# A minibinder against DNA polymerase subunit beta

The site on DNA polymerase subunit beta from Desulfosarcina ovata posed a problem of mixed chemistry. Aromatic and aliphatic side chains lay among lysines, arginines and acids, so a binder had to cover a greasy surface while accommodating charged groups that prefer water or a polar partner.

Target sequence: MLKWPSRDEVKKALRQWLEKQMVTHPEITKLGYFGSLAKGNWGVGSDLDLIVIIKDSSIPFEKRPIPWNFEMLPVPTDILIYTAKEWQNMQKKGGRFVDTIEKEAVWLYQDNKI

Starting binder, 79 residues: NEEEEEENREILARILGKDPSKEDKRKFRKLLKEVEKHPEIFKDFMDVVKEVDMGNPNPKNAITILKVLLREYKERKKQ

Predicted complex (target, then binder):
Amino acid sequence: MLKWPSRDEVKKALRQWLEKQMVTHPEITKLGYFGSLAKGNWGVGSDLDLIVIIKDSSIPFEKRPIPWNFEMLPVPTDILIYTAKEWQNMQKKGGRFVDTIEKEAVWLYQDNKI
Amino acid sequence: NEEEEEENREILARILGKDPSKEDKRKFRKLLKEVEKHPEIFKDFMDVVKEVDMGNPNPKNAITILKVLLREYKERKKQ
């Protein structure tokens, strides 16, 4: 019988994955997860939902995940990669999407340069 | 206004026309149809898409955004 990875197994894989991404993607300023992993309703068939903020990018939003490697992650993974300016503009406008992410996301990494 | 509605239609058509996956296209259309019933949620979706990707909509990202908006809506309705 196939079992779905546990929440703790996914979190462990995600931290290891993040350490590798930090080496190859120094532009990351903030990284977290949302959705069922963050809300605690993790179960069979759950996807990993990631949000990443990067300093800047000339790569179109849709193509940003292409150079990233997801092989270490044990479940299907969706990733949204915003630049800091894009995310700041969305925060200024407000709205249900941004507010929901800010309420439920669990941030694993944040560059604390203020 | 009619210019904004036309712009929205063009963006949605680009999302639907880019995706080689028929399954993602079907998921996107199903989610979008539900969101369109709620004008404030539809506006929030279009604002998100326009902020980052005026020329580069992506159905996988759009599906993720729509799922978040619908989940939030359903949780509010239960309250």

All structures and binding effects here were computed, and experiments might show otherwise. Each mutant was built on the baseline, meaning the best design up to that point, and every swap refers to a binder position.

## The loop and its flanking helices

N56K changed a residue in the loop between binder helices 3 and 4 that had grazed target P60 and E62. The model indicated that the swap left the interface about as strong, and the baseline stayed. The lysine only brushed target K63, suggesting that neither side chain contributed much.

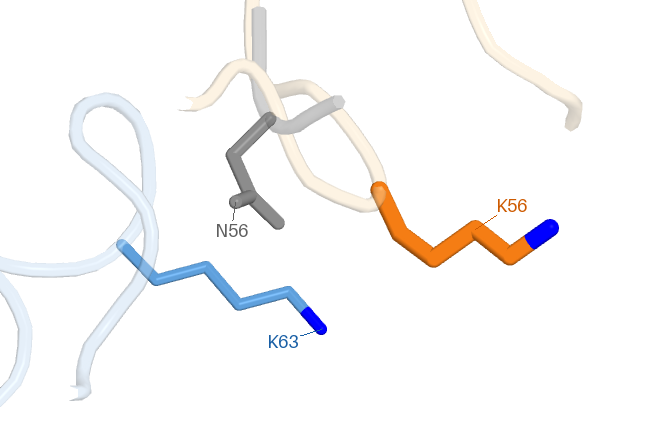
N56K near target K63, with the old binder overlaid on the new pose, the old side chain gray, the new one orange and the target blue. Each close-up shows one of several predicted models, with close polar atoms joined by dashes; the description keeps to bonds found in a majority of the models.

T64Y replaced a helix 4 threonine that rested on target F34 and L80. This mutant was predicted to underperform the baseline. The tyrosine added target D49 and D78, hydrogen bonding to the former, but binder V68 lost target T100 and I101. The ring probably gained its reach at the expense of neighbouring packing.

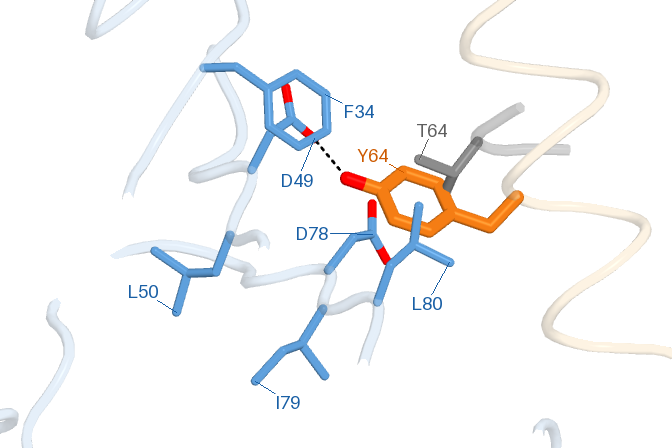
T64Y with target F34, D49, D78 and L80.

E51S removed a helix 3 glutamate that touched target M90, hydrogen bonded to target N89 and formed a salt bridge with target K93. Modelled engagement persisted essentially unchanged, and the swap was not kept. Serine retained only the methionine contact, so the polar links were apparently worth little, as is common where water competes for them.

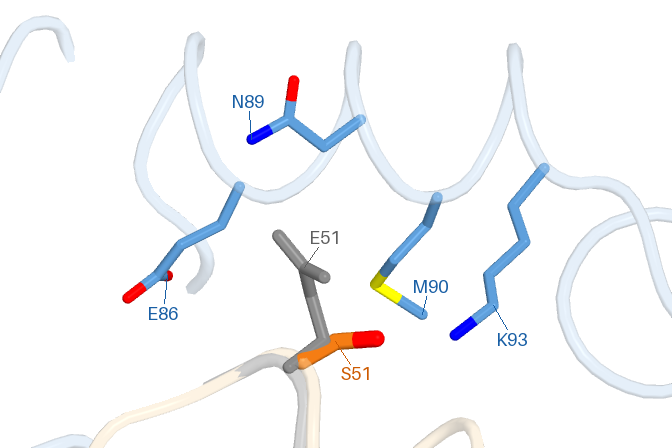
E51S with target N89, M90 and K93.

D53V altered a loop aspartate in glancing contact with target F61 and E62. The predicted outcome was a large loss. The mutant could not be placed reliably on the target. Such faint contacts did not explain this, though a branched, nonpolar valine may have disfavoured the loop's shape.

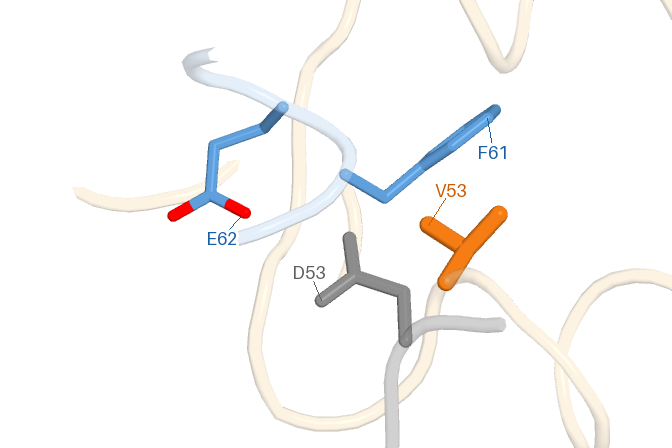
D53V with target F61 and E62.

## Around target K93 and R96

D44E lengthened a helix 3 acid that lay against target R96 in a salt bridge. The computed association was stronger than in the baseline, and this mutant became the new baseline. The glutamate touched target G95 and R96, exchanging the salt bridge for a hydrogen bond to the arginine's backbone. The extra methylene likely brought the main chain within reach.

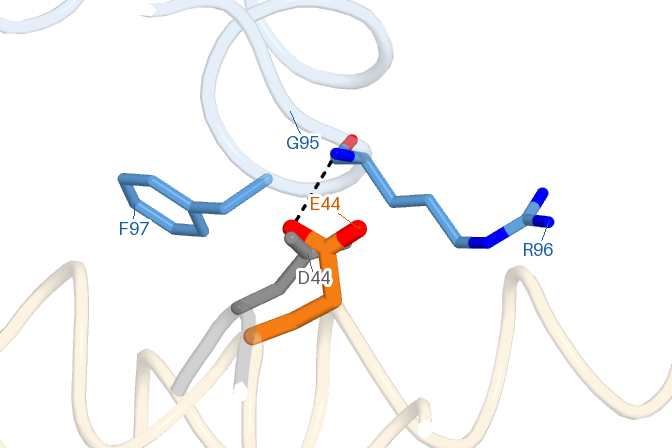
D44E with target G95, R96 and F97.

E51K reversed the charge of a residue that, in this baseline, leaned only on target M90. The model's verdict was a probable severe impairment. The lysine sat close to target K93, while binder V48, V52 and M54 lost contacts with target M90, E86 and F61, respectively. Since serine had been tolerated, repulsion was a likelier cause than loss of the acid.

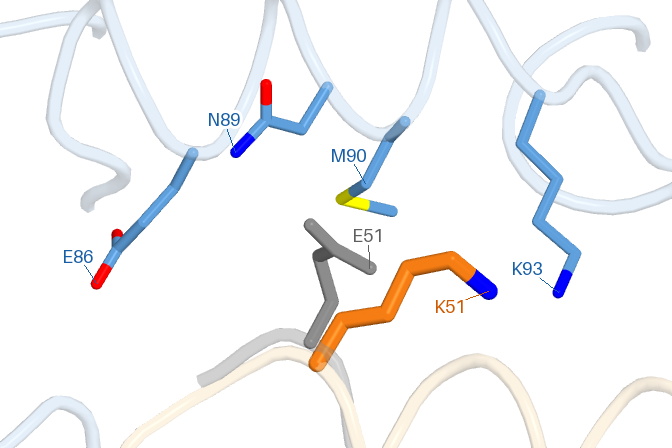
E51K with target E86, M90 and K93.

R76E replaced a helix 4 arginine that lay against target R96 despite their like charges. According to the model, it weakened the interface. The glutamate formed a salt bridge with target R96, but binder E44 lost its backbone hydrogen bond and its contact with target G95, and binder V68 left target I101. The new acid may have drawn the target arginine out of a more useful arrangement.

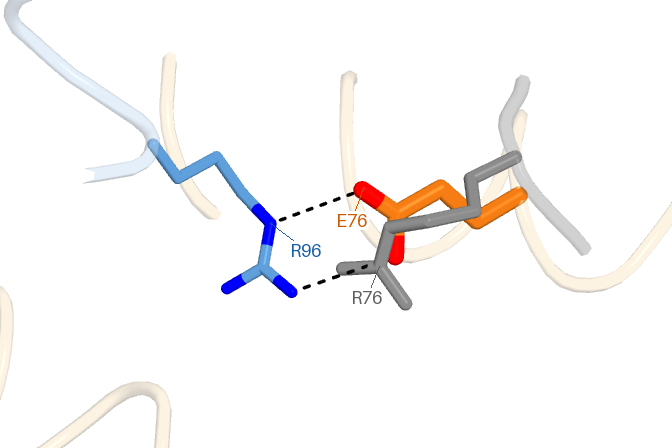
R76E with target R96.

D47S changed a helix 3 aspartate that had no lasting partner on the target. The mutant matched the baseline in predicted binding and was not carried forward. Serine skimmed target K93, and binder M54 gained a main-chain hydrogen bond with target E62, apparently too little to matter.

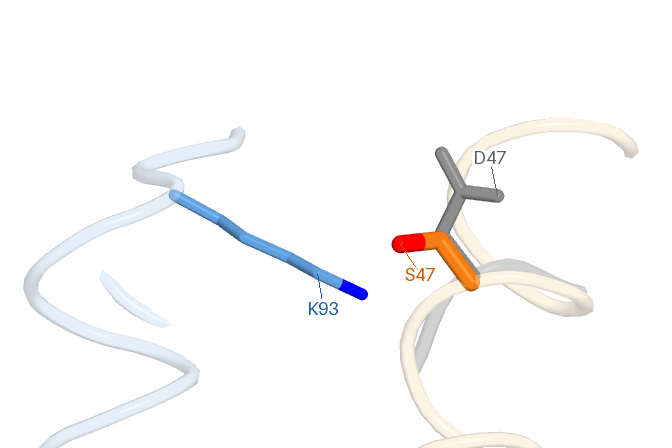
D47S with target K93.

## The binding faces of helices 3 and 4

N61R replaced a helix 4 asparagine that nestled against target F61 and L80 and hydrogen bonded to the phenylalanine's backbone. Predicted engagement waned sharply. No dependable bound arrangement emerged, perhaps because arginine was too long and too charged for this largely nonpolar spot.

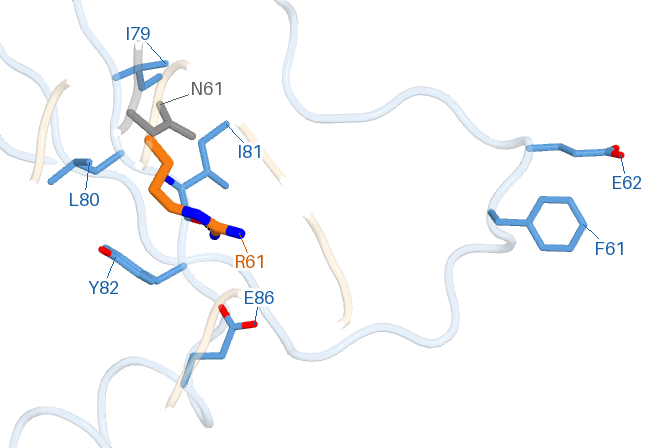
N61R with target F61, E62, L80 and Y82.

E72D shortened a helix 4 glutamate that lay along target R96 and paired with its charge. The computed result for engagement was a loss. Aspartate kept the salt bridge and added a hydrogen bond to target T100, but binder D53 and N61 lost their hydrogen bonds to the backbone of target F61. The shorter acid may have shifted the binder to reach its partner.

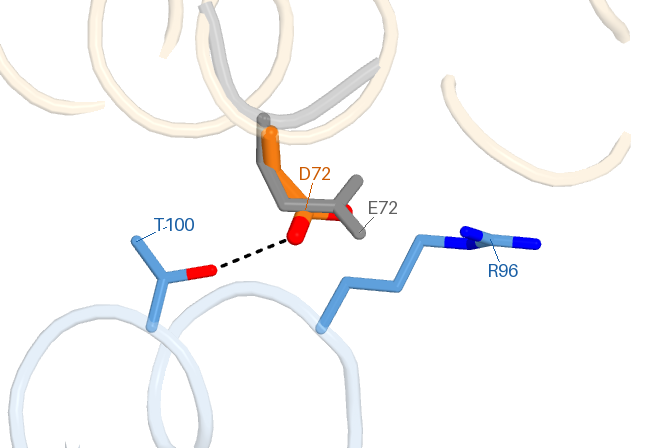
E72D with target R96 and T100.

E72Y put an aromatic ring in place of that same acidic partner of target R96. The modelled association was far weaker than in the baseline. Tyrosine touched the arginine without a salt bridge, and the hydrogen bonds to target F61 again disappeared, despite new contacts elsewhere. Together with E72D, this suggested that both charge and length mattered.

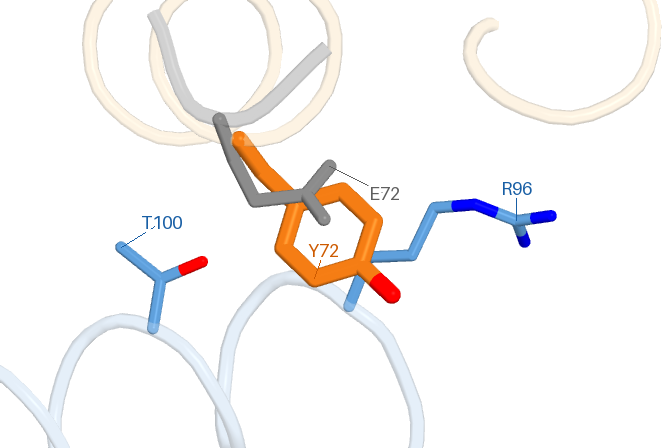
E72Y with target R96 and T100.

T64F exchanged the threonine seated on target F34 and L80. The prediction was a probable major impairment. Phenylalanine added target D49, D78 and I79, while binder V68 once more lost target T100 and I101. Bulk again seemed responsible, and this ring had no hydroxyl to offer the nearby acids.

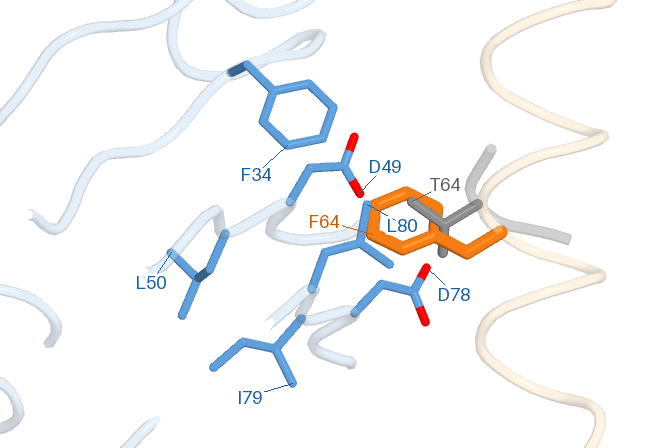
T64F with target F34, D49, D78, I79 and L80.

E44K reversed the charge of the glutamate that met target G95 and hydrogen bonded to the backbone of target R96. The model indicated a greatly weakened interface. It found no trustworthy placement for the mutant, plausibly because lysine cannot accept a hydrogen bond at its tip and would repel the arginine.

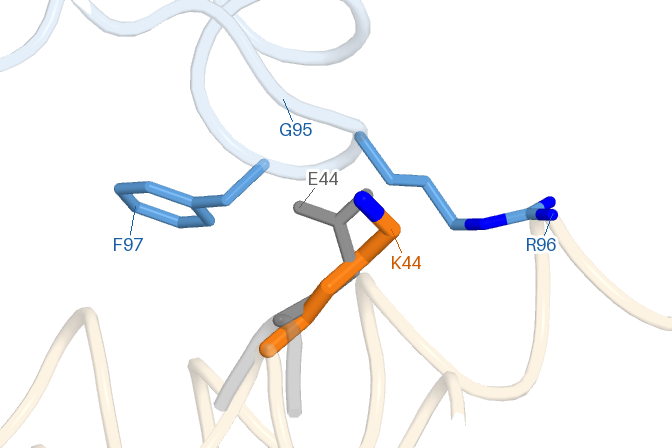
E44K with target G95, R96 and F97.

N61Q extended the amide that touched target F61 and L80 and bonded to the former's backbone. The mutant far outperformed the baseline in predicted binding and replaced it, carrying D44E+N61Q. Glutamine kept the same contacts. Elsewhere, binder K18 gained a salt bridge with target E62 and binder D53 a backbone hydrogen bond to target E86, although binder E44 and V52 lost some packing. The longer neutral side chain may have held its anchor while letting the binder settle more favourably.

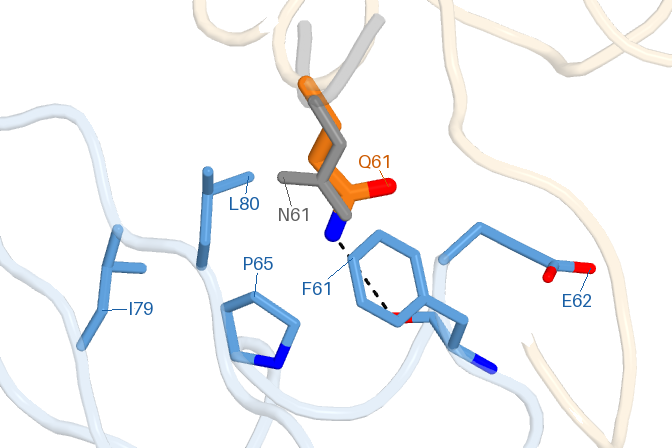
N61Q with target F61, E62 and L80.

## Helix 1 and the contacts near target D78 and K93

E10K reversed a charge on helix 1, which had no steady link to the target at this position. Computed engagement remained about the same, and the baseline stood. Lysine found no partner either, as expected for a position away from the interface.

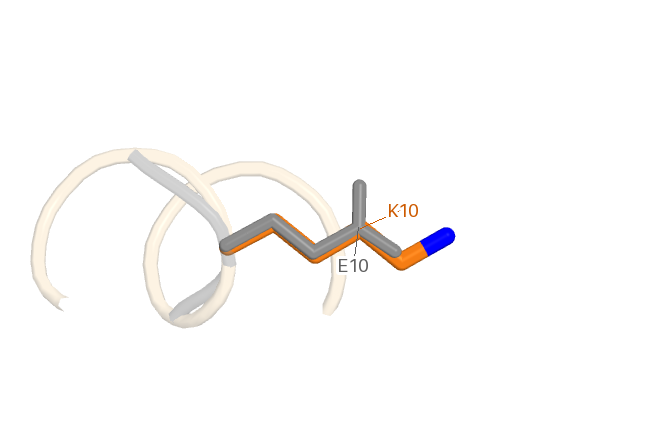
E10K, with no target residue near enough to draw.

K60R changed a helix 4 lysine that hydrogen bonded to the backbone of target T77 and formed a salt bridge with target D78. The predicted outcome was no real change, so lysine stayed. Arginine made the same links, suggesting that either long cation could serve.

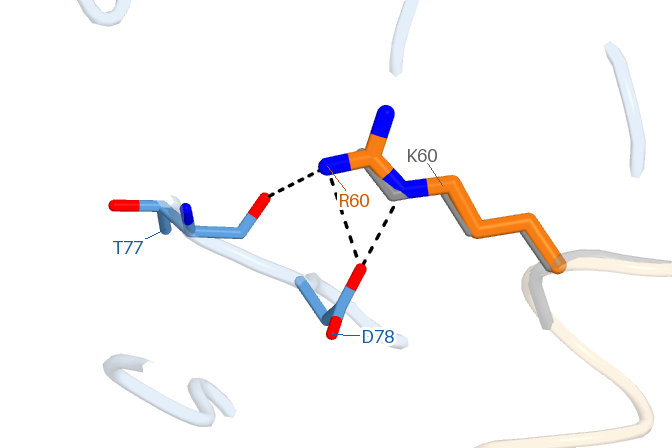
K60R with target T77 and D78.

T64V replaced the hydroxyl of the threonine on target F34 and L80 with a methyl group. The modelled association was about as strong as in the baseline, which was retained. Valine kept those contacts and added target D78, while binder I65 lost target L80. Set beside the aromatic swaps, this implied that size mattered more than polarity.

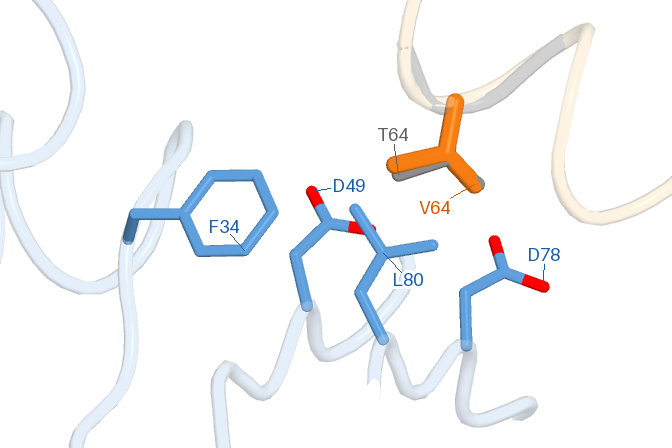
T64V with target F34, D78 and L80.

E51D shortened the glutamate that now touched target M90 and K93, with a salt bridge to the latter. The model called it a probable wash, and it was not adopted. Aspartate preserved the methionine contact and the salt bridge, consistent with a position that was undemanding about length.

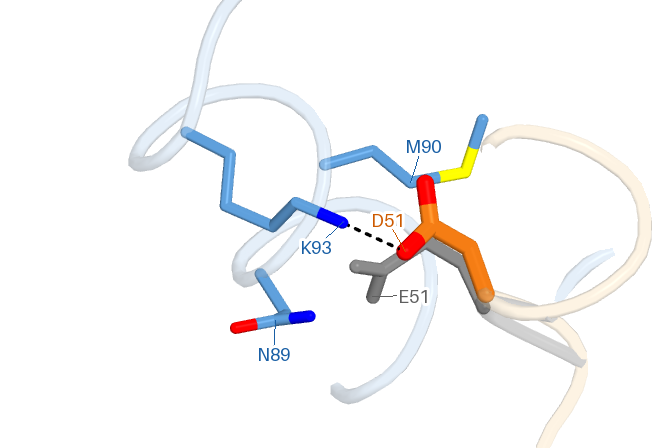
E51D with target N89, M90 and K93.

## The interface as a whole

The best design was D44E+N61Q, which was predicted to bind far better than the start and had a confidently modelled interface.

Final sequence: NEEEEEENREILARILGKDPSKEDKRKFRKLLKEVEKHPEIFKEFMDVVKEVDMGNPNPKQAITILKVLLREYKERKKQ

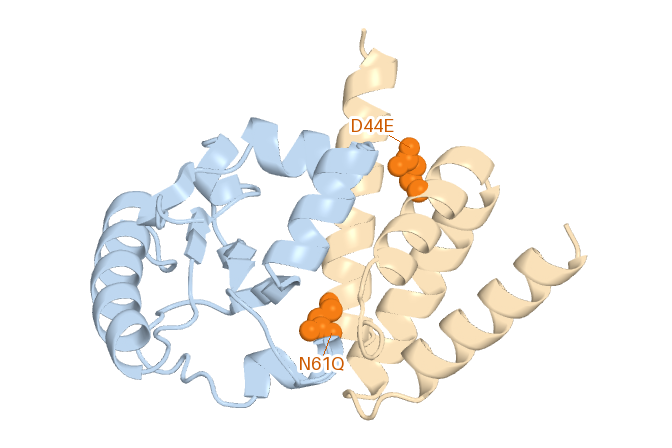
The final complex, with the target pale blue, the binder pale orange and the D44E+N61Q side chains as orange spheres.

The predictions favoured a nonpolar centre in which binder V48, T64, I65, V68 and L69 covered target F34, L80, F97 and I101. Of these positions only 64 was varied, and it suited a small branched side chain, threonine or valine. Around that centre, they favoured polar groups of a particular reach: glutamine at binder position 61 for the backbone of target F61, and glutamates at binder positions 44 and 72 for the backbone and side chain of target R96. Binder position 60 accepted lysine or arginine opposite target D78, and position 51 accepted either acid or serine.

The binder changes to avoid, by these predictions, were aromatic rings at 64 or 72, a shorter acid at 72, positive charge at 44, 51 or 61, valine at 53 and glutamate at 76. A new local contact was often a poor trade when it disturbed packing or backbone hydrogen bonds elsewhere.